The target is a bacterial four-helix bundle protein. The site lies along its helices and an adjoining loop, and mixes charged, polar and aromatic side chains.

Target sequence: MGNGEWAVGGDRPHERLDAWQQGTLLVKAIYGLSAGFPAEERFGLTQQMRRAAVSIPSNLAEGSARNGAREYAHFISVARGSLAELTTQIQIARMLGHLDDTTEILTLTDHVGRLLTGLHRKWSAQ

The starting antibody Fv, our first lead: VH: EVQLVESGGGLVQPGGSLRLSCAASGFDLELYEIHWVRQAPGKGLEWVAATVAKEGATTYADSVKGRFTISADTSKNTAYLQMNSLRAEDTAVYYCARQADPDDGYLLYWGQGTLVTVSS VL: DIQMTQSPSSLSASVGDRVTITCRASQSVSNFVAWYQQKPGKAPKLLIYSASSLQSGVPSRFSGSRSGTDFTLTISSLQPEDFATYYCQQDDSGYTFGQGTKVEIK

A model of the two together, with the target as the first chain:
Amino acid sequence: MGNGEWAVGGDRPHERLDAWQQGTLLVKAIYGLSAGFPAEERFGLTQQMRRAAVSIPSNLAEGSARNGAREYAHFISVARGSLAELTTQIQIARMLGHLDDTTEILTLTDHVGRLLTGLHRKWSAQ
Amino acid sequence: EVQLVESGGGLVQPGGSLRLSCAASGFDLELYEIHWVRQAPGKGLEWVAATVAKEGATTYADSVKGRFTISADTSKNTAYLQMNSLRAEDTAVYYCARQADPDDGYLLYWGQGTLVTVSS
Amino acid sequence: DIQMTQSPSSLSASVGDRVTITCRASQSVSNFVAWYQQKPGKAPKLLIYSASSLQSGVPSRFSGSRSGTDFTLTISSLQPEDFATYYCQQDDSGYTFGQGTKVEIK
Repeated sequence: MGNGEWAVGGDRPHERLDAWQQGTLLVKAIYGLSAGFPAEERFGLTQQMRRAAVSIPSNLAEGSARNGAREYAHFISVARGSLAELTTQIQIARMLGHLDDTTEILTLTDHVGRLLTGLHRKWSAQ
Repeated sequence: EVQLVESGGGLVQPGGSLRLSCAASGFDLELYEIHWVRQAPGKGLEWVAATVAKEGATTYADSVKGRFTISADTSKNTAYLQMNSLRAEDTAVYYCARQADPDDGYLLYWGQGTLVTVSS
Repeated sequence: DIQMTQSPSSLSASVGDRVTITCRASQSVSNFVAWYQQKPGKAPKLLIYSASSLQSGVPSRFSGSRSGTDFTLTISSLQPEDFATYYCQQDDSGYTFGQGTKVEIK
């Protein structure tokens, strides 16, 4: 519930990454926003957005558990692709009238995007 | 303990109807995706339908749209598959299954299945 | 609809062999692929979720991987209890199973 009881992240290496932490906050935000979508979207846009969002921190966790910079960079690239997909889906949701003001959520996607790009550059230069 | 128990299978003639039940225990059925998956004798798995009862959402495979209806009775913690206009190709073992956690698409909990035979 | 093309349809192997089963999605499904094991007369059992995550209680000889739209289930050293039929499933858009791979005793 509150910040003091459970923080995003813990003892594992990927849980200390800003990209992973902000990615999990993005997941929470997407679940909150999409909870108001019509039932007709539950197995359509709602599901697609939630899966794209979850894929971001999930790929960071998997990549950080692998041995080697090249392999890690690959998982970061997959996470970047999922973010691009999610960003498009947010705009589609607005166009369909399921979302009104997307400023805050798109600011969060942009922040996650900058963190992923920096992380990808770091591990691609190895 | 999460459990799913299917019932209602049997022999039915083509064009007939049958209602399958999936009795759930150990969790609140309405909060989760509940799926039906079938397997014709000697064949692979085929996804049939899913519902999230609290959200009023359903989805169906193209092969059963318009003939099958998935529903739930939350007071009985039971899901149903109403099968109408049955055809020989609907002959299968029908499994009820639940997602691992809300928002997961993969199926962790499975019943033992109930056999539906559609034959003249 | 997203199709999952699984290969091979069947294979024969000996205890101790390394076994690899491949599933190809007809379009991107991200990492939303699961693998199931099914023995005759039994319900399917989840082995791998999210392409590469091992389900609790599943032996570590099972692993999953992804390369683009190709997904692979690997059994590093086949055991007698691993002779079964294996299915992939995508859950990105819809819930499509592959047609299965039967692993038989050589």

All structures and binding effects here are computed predictions, not measurements. Numbering runs sequentially along each chain. Antibody residues are marked VH or VL, and unmarked residues belong to the target.

At the start, VH Glu33 and VH Glu55 form salt bridges with Arg42, while CDR-H2 packs against Phe43. VL Asp91 pairs with Arg51, and other VL residues reach Gln47, Ser55 and Glu62.

## Design 1

Problem: VH Asp103 packs against Tyr31, VH Gly105 grazes Arg51, and VL Tyr95 rests on Phe43 and hydrogen-bonds to Gln47. Do VH D103L, VH G105Q and VL Y95E together enhance predicted affinity?

Solution: No, predicted affinity is greatly diminished, and no reliable pose emerges. Losing aromatic packing or crowding CDR-H3 could be responsible, but the changes cannot be separated.

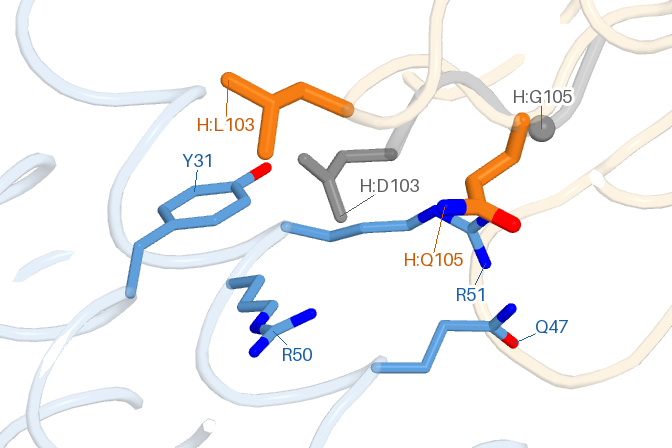
VH D103L and G105Q overlaid on the earlier pose near Tyr31, Gln47, Arg50 and Arg51, with old side chains gray, new ones orange and target residues blue. Dashes in these pictures mark polar contacts in a single prediction; the description keeps to bonds found in a majority of the models.

## Design 2

Problem: VH Gly105 only brushes Arg51. Does modelled binding get better or worse with VH G105S alone?

Solution: Much worse, most likely, with no trustworthy pose. Since even serine fails, the loop may need glycine's small size or backbone freedom, which would also fit the glutamine result.

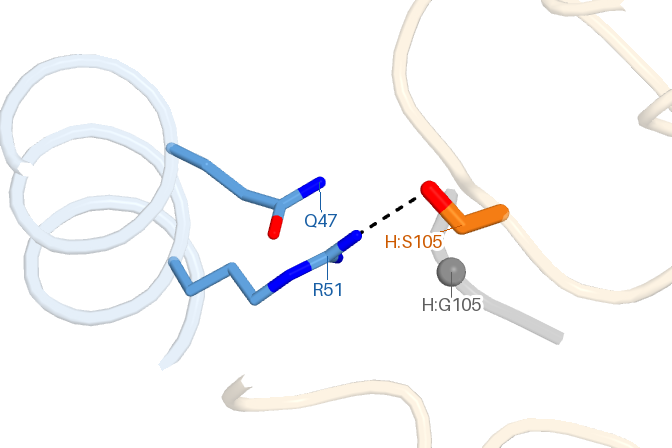
VH G105S with Gln47 and Arg51.

## Design 3

Problem: VH Thr51 grazes Phe43, VH Thr59 packs against it, and VH Asp104 skims Arg51. Would VH T51S, T59I and D104L improve our lead?

Solution: No, a large setback is predicted. The complex is too uncertain to yield contacts, so the cause stays open.

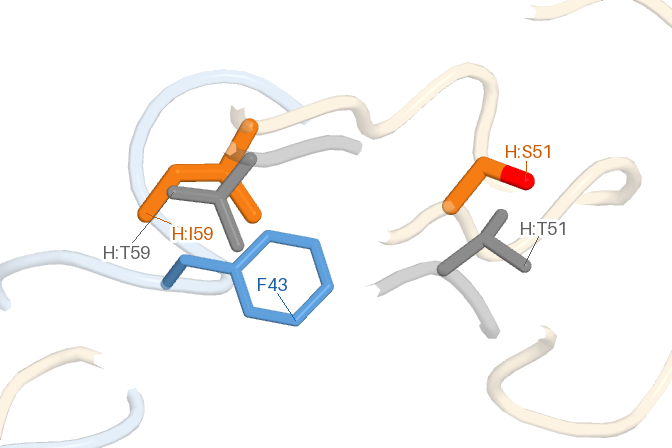
VH T59I and T51S with Phe43.

## Design 4

Problem: VH Glu33 pairs with Arg42 and packs against Phe43, VL Phe32 lies on Arg51 and Ser55, and VL Asp92 brushes Gln47 and Arg51. Is the design with VH E33S, VL F32L and VL D92H predicted to bind better?

Solution: No, it is predicted far worse and lacks a dependable pose. Removing both a charge partner and an aromatic surface plausibly undermines the interface.

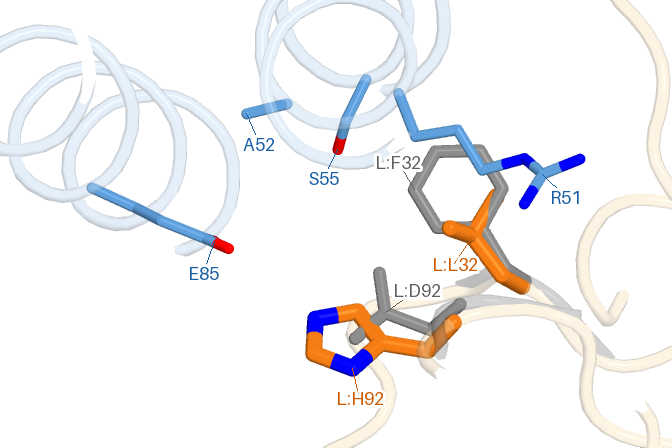
VL F32L and D92H overlaid on the earlier pose near Arg51, Ala52, Ser55 and Glu85.

## Design 5

Problem: VH Thr59 rests on Phe43, VH Asp104 skims Arg51, and VL Asp92 brushes Gln47 and Arg51. Are VH T59G, VH D104L and VL D92Y a good idea or a bad one?

Solution: A good idea: predicted affinity rises, and this design becomes the current lead. VL Tyr92 packs against Gln48 and Arg51 and hydrogen-bonds to Glu85 and Gln89. VL Ser93 now engages Gln48, though VL Tyr95 loses its bond to Gln47. VH Gly59 and VH Leu104 make only glancing contact. Tyrosine's ring and hydroxyl offer the likeliest explanation, but this design does not isolate them.

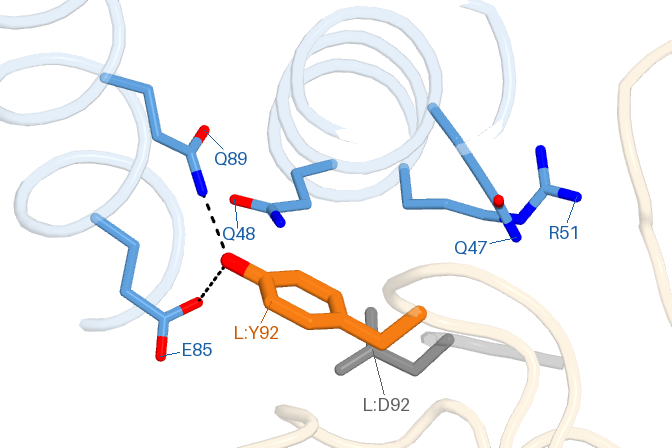
VL D92Y with Gln47, Gln48, Arg51, Glu85 and Gln89.

## Design 6

Problem: VH Val52 grazes Arg42 and Phe43, VH Gly59 grazes Phe43, and VL Tyr92 packs on Gln48 and Arg51 while bonding to Glu85 and Gln89. Would VH V52A, VH G59Y and VL Y92L be worth keeping?

Solution: No, predicted binding declines sharply, leaving no credible pose. Leucine cannot replace tyrosine's hydrogen bonds, and a ring at VH 59 may crowd Phe43.

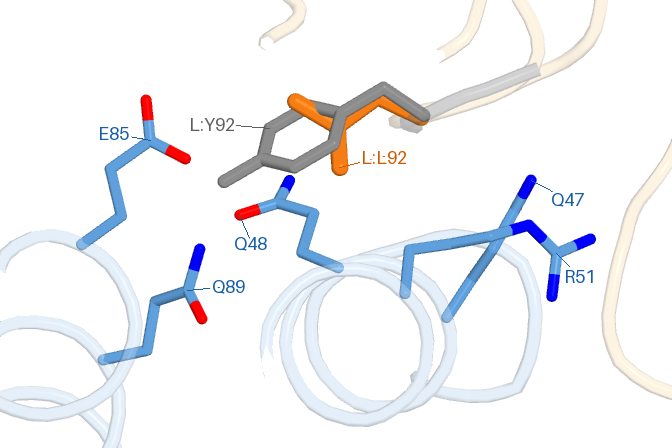
VL Y92L overlaid on the earlier pose near Gln47, Gln48, Arg51, Glu85 and Gln89.

## Design 7

Problem: VH Leu107 has no lasting target contact. VL Asp91 forms a salt bridge with Arg51 and backbone hydrogen bonds with Gln47 and Arg51, and VL Ser93 bonds to Gln48. Do VH L107F, VL D91T and VL S93N enhance affinity over the current lead?

Solution: Yes, predicted affinity is enhanced, and all these changes carry forward. VL Thr91 keeps the backbone bond to Arg51, VL Asn93 still holds Gln48, and VH Phe107 makes no steady contact. VL Ser30 and framework VL Arg66 gain hydrogen bonds to Asn59, and VL Tyr92 reaches Ala52, while VL Tyr95 leaves Phe43. Better seating of VL along the helix may outweigh the lost salt bridge.

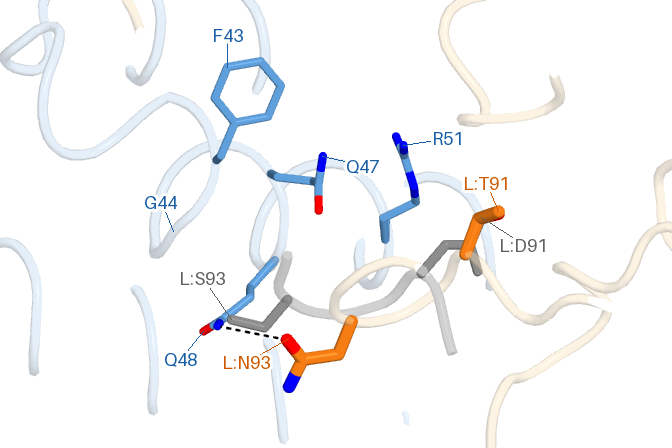
VL S93N and D91T with Phe43, Gly44, Gln47, Gln48 and Arg51.

## Design 8

Problem: VH Gly56 skims Ala39 and VH Gly59 skims Phe43. VH Asp103 now pairs with Arg42 and makes a backbone hydrogen bond with Arg51. Does modelled binding get better or worse with VH G56R, G59L and D103N?

Solution: Far worse, most likely. VH Arg56 still only skims Ala39, VH Leu59 packs against Phe43, and VH Asn103 bonds to Tyr31 instead of the arginines. The pose moves, and VL loses its bonds to Asn59 and its packing on Val54. Removing an acid and adding a base probably suits the Arg42 region poorly.

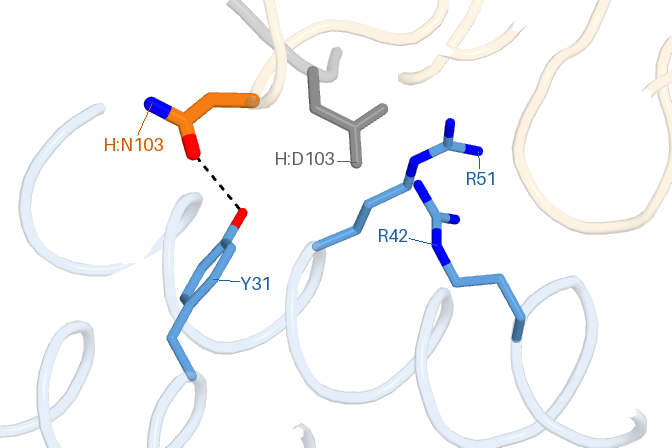
VH D103N with Tyr31, Arg42 and Arg51.

## Design 9

Problem: VL Ser30 hydrogen-bonds to Ser55 and Asn59, VL Asn93 to Gln48, and VL Gly94 grazes Gln47. Would swapping in VL S30Y, N93K and G94H improve the current lead?

Solution: No, the prediction is a major setback, without a convincing pose. Each replacement is bulkier, and these close polar contacts may leave too little room.

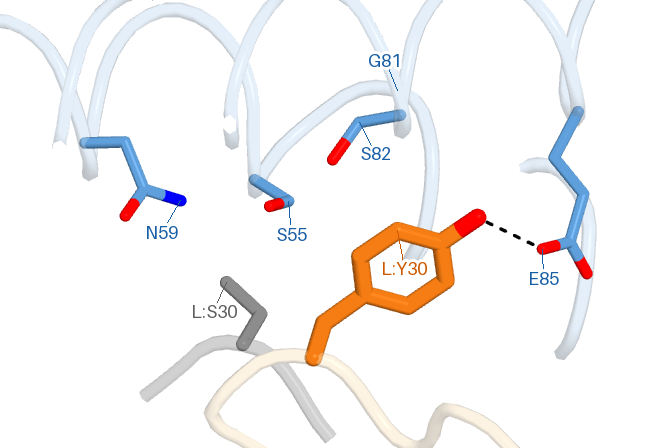
VL S30Y with Ser55, Asn59, Gly81, Ser82 and Glu85.

## Design 10

Problem: VL Gly94 lightly touches Gln47. Is VL G94T alone predicted to give the better binder?

Solution: No, it is predicted worse. VL Thr94 makes a backbone-to-backbone hydrogen bond with Phe43, and the antibody shifts. VH Glu33 and VH Asp103 gain salt bridges to Arg51, but VL Ser30 releases Ser55 and Asn59, and VL Phe32 leaves Val54. Glycine probably lets CDR-L3 fit without displacing CDR-L1.

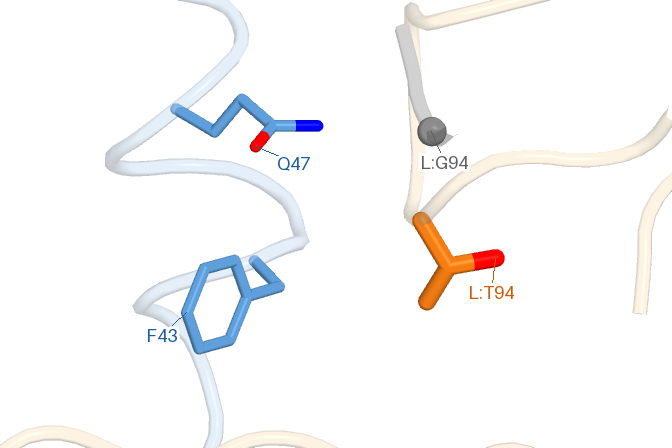
VL G94T with Phe43 and Gln47.

## Design 11

Problem: VL Tyr92 packs against Arg51, Ala52 and Glu85, and hydrogen-bonds to Glu85. Is restoring aspartate with VL Y92D a good idea or a bad one?

Solution: A bad idea; predicted binding drops steeply. VL Asp92 engages Gln47 and Gln48 instead, the pose shifts, and CDR-L1 loses contacts with Val54, Ser55 and Asn59. This lone change shows that tyrosine matters in the current lead. Aspartate presumably cannot fill the space, and its charge is a poor match for Glu85.

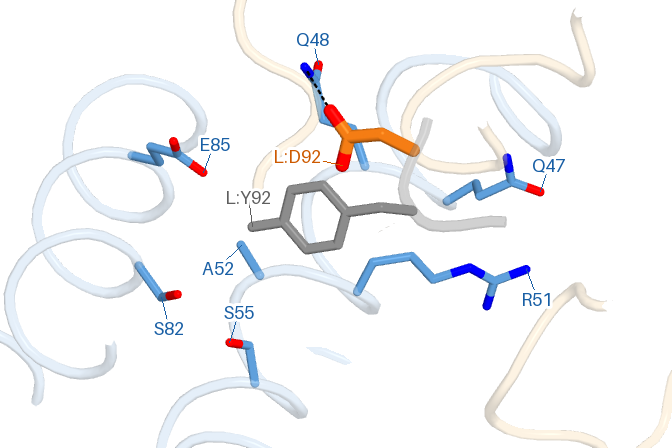
VL Y92D with Gln47, Gln48, Arg51, Ala52, Ser55, Ser82 and Glu85.

## Design 12

Problem: VH Asp103 pairs with Arg42, and both it and VL Thr91 make backbone hydrogen bonds with Arg51. VL Asn31 brushes Ser58 and Glu62. Would VH D103V, VL N31Y and VL T91V be worth adopting?

Solution: No, computed binding declines greatly. Both valines keep the backbone bonds, and VL Tyr31 packs against Ser58 and hydrogen-bonds to it. The lost salt bridge to Arg42 is the leading suspect, though it is not tested alone.

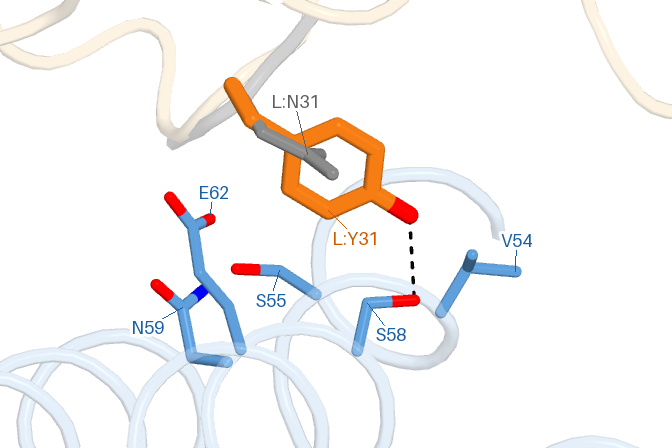
VL N31Y with Val54, Ser55, Ser58, Asn59 and Glu62.

## Design 13

Problem: VH Val52 packs against Phe43, VH Ala57 against Arg42, and VL Tyr92 against Arg51, Ala52 and Glu85. Do VH V52I, VH A57W and VL Y92K enhance predicted affinity?

Solution: No, it is heavily diminished, and the pose is unresolved. Lysine could in principle pair with Glu85, but it lacks tyrosine's flat ring. The larger VH side chains may also crowd the target's loop.

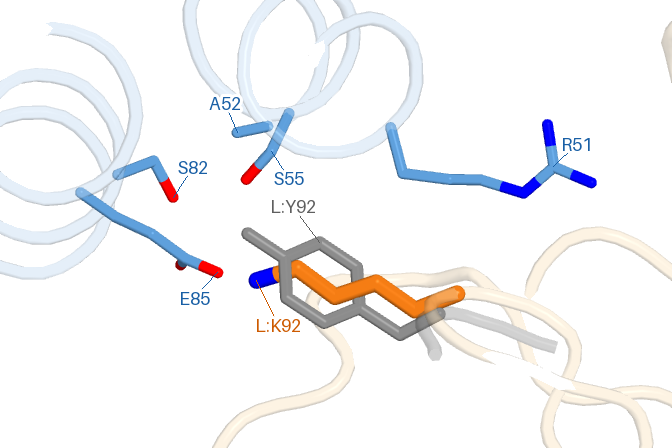
VL Y92K overlaid on the earlier pose near Arg51, Ala52, Ser55, Ser82 and Glu85.

## Design 14

Problem: VH Glu55 forms a salt bridge with Arg42. Does modelled binding get better or worse with VH E55W?

Solution: Much worse, most likely, and no reliable pose is found. Tryptophan can stack on arginine, but here the lost charge, the added bulk or both seem to cost more.

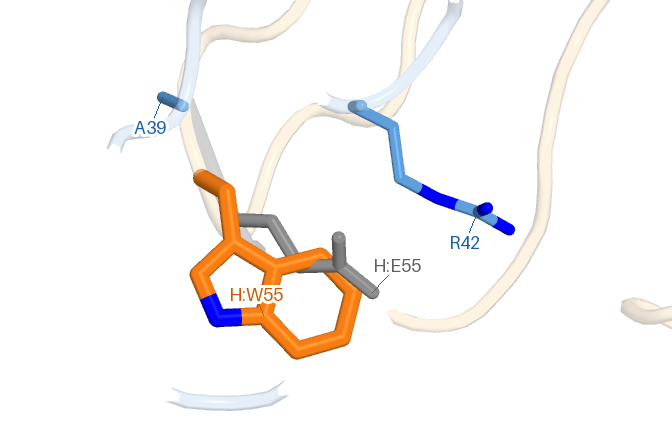
VH E55W with Ala39 and Arg42.

## Design 15

Problem: VH Pro102, in CDR-H3, makes no sustained contact with the target. Would VH P102D improve the current lead?

Solution: Yes, an improvement is predicted, and the change is kept. VH Asp102 makes no steady contact either, though VL Gly94 regains a backbone hydrogen bond with Gln47. The contacts do not clearly explain the gain; a freer loop or extra negative charge near an arginine-rich site might.

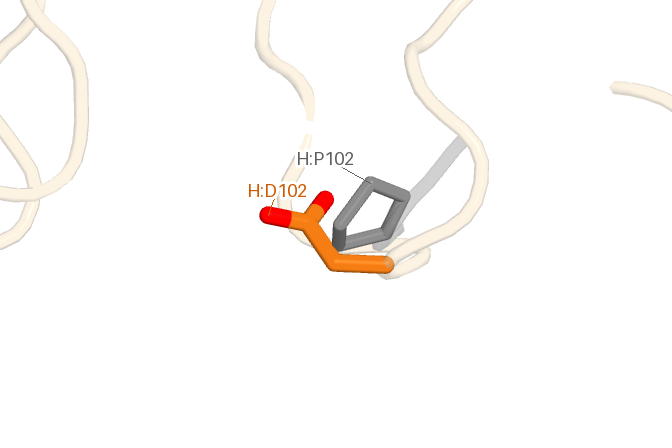
VH P102D, with no target residue close enough to be drawn.

## What this target wants

Design 15 is the overall best, with a confidently modelled interface and far better predicted binding than the start. It carries VH T59G, P102D, D104L and L107F, plus VL D91T, D92Y and S93N.

Final sequence: VH: EVQLVESGGGLVQPGGSLRLSCAASGFDLELYEIHWVRQAPGKGLEWVAATVAKEGATGYADSVKGRFTISADTSKNTAYLQMNSLRAEDTAVYYCARQADDDLGYFLYWGQGTLVTVSS VL: DIQMTQSPSSLSASVGDRVTITCRASQSVSNFVAWYQQKPGKAPKLLIYSASSLQSGVPSRFSGSRSGTDFTLTISSLQPEDFATYYCQQTYNGYTFGQGTKVEIK

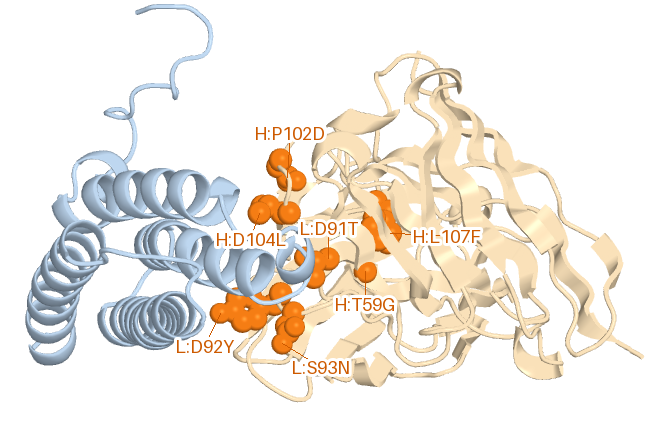
The whole final complex, with the target pale blue, the antibody pale orange and side chains that differ from the start as orange spheres.

The predictions favor acids around Arg42, supplied by VH Glu33, Glu55 and Asp103, with compact CDR-H2 residues beside Phe43. At Arg51, packing and backbone hydrogen bonds appear sufficient without a salt bridge from VL 91. Tyrosine at VL 92 spans Arg51, Ala52 and Glu85, while VL Tyr95 holds Gln47. Along the helix, VL Phe32 and VH Leu104 cover Val54, small polar VL Ser30 bonds to Ser55 and Asn59, and VL Arg66 reaches Asn59, Glu62 and Phe75.

Changes tested alone give the firmest guidance: the predictions favor glycine at VH 105 and VL 94, tyrosine at VL 92, glutamate at VH 55 and aspartate over proline at VH 102. They argue against removing the acids around Arg42, adding bulk to CDR-H2, or gaining a local contact at the price of pulling CDR-L1 off its helix.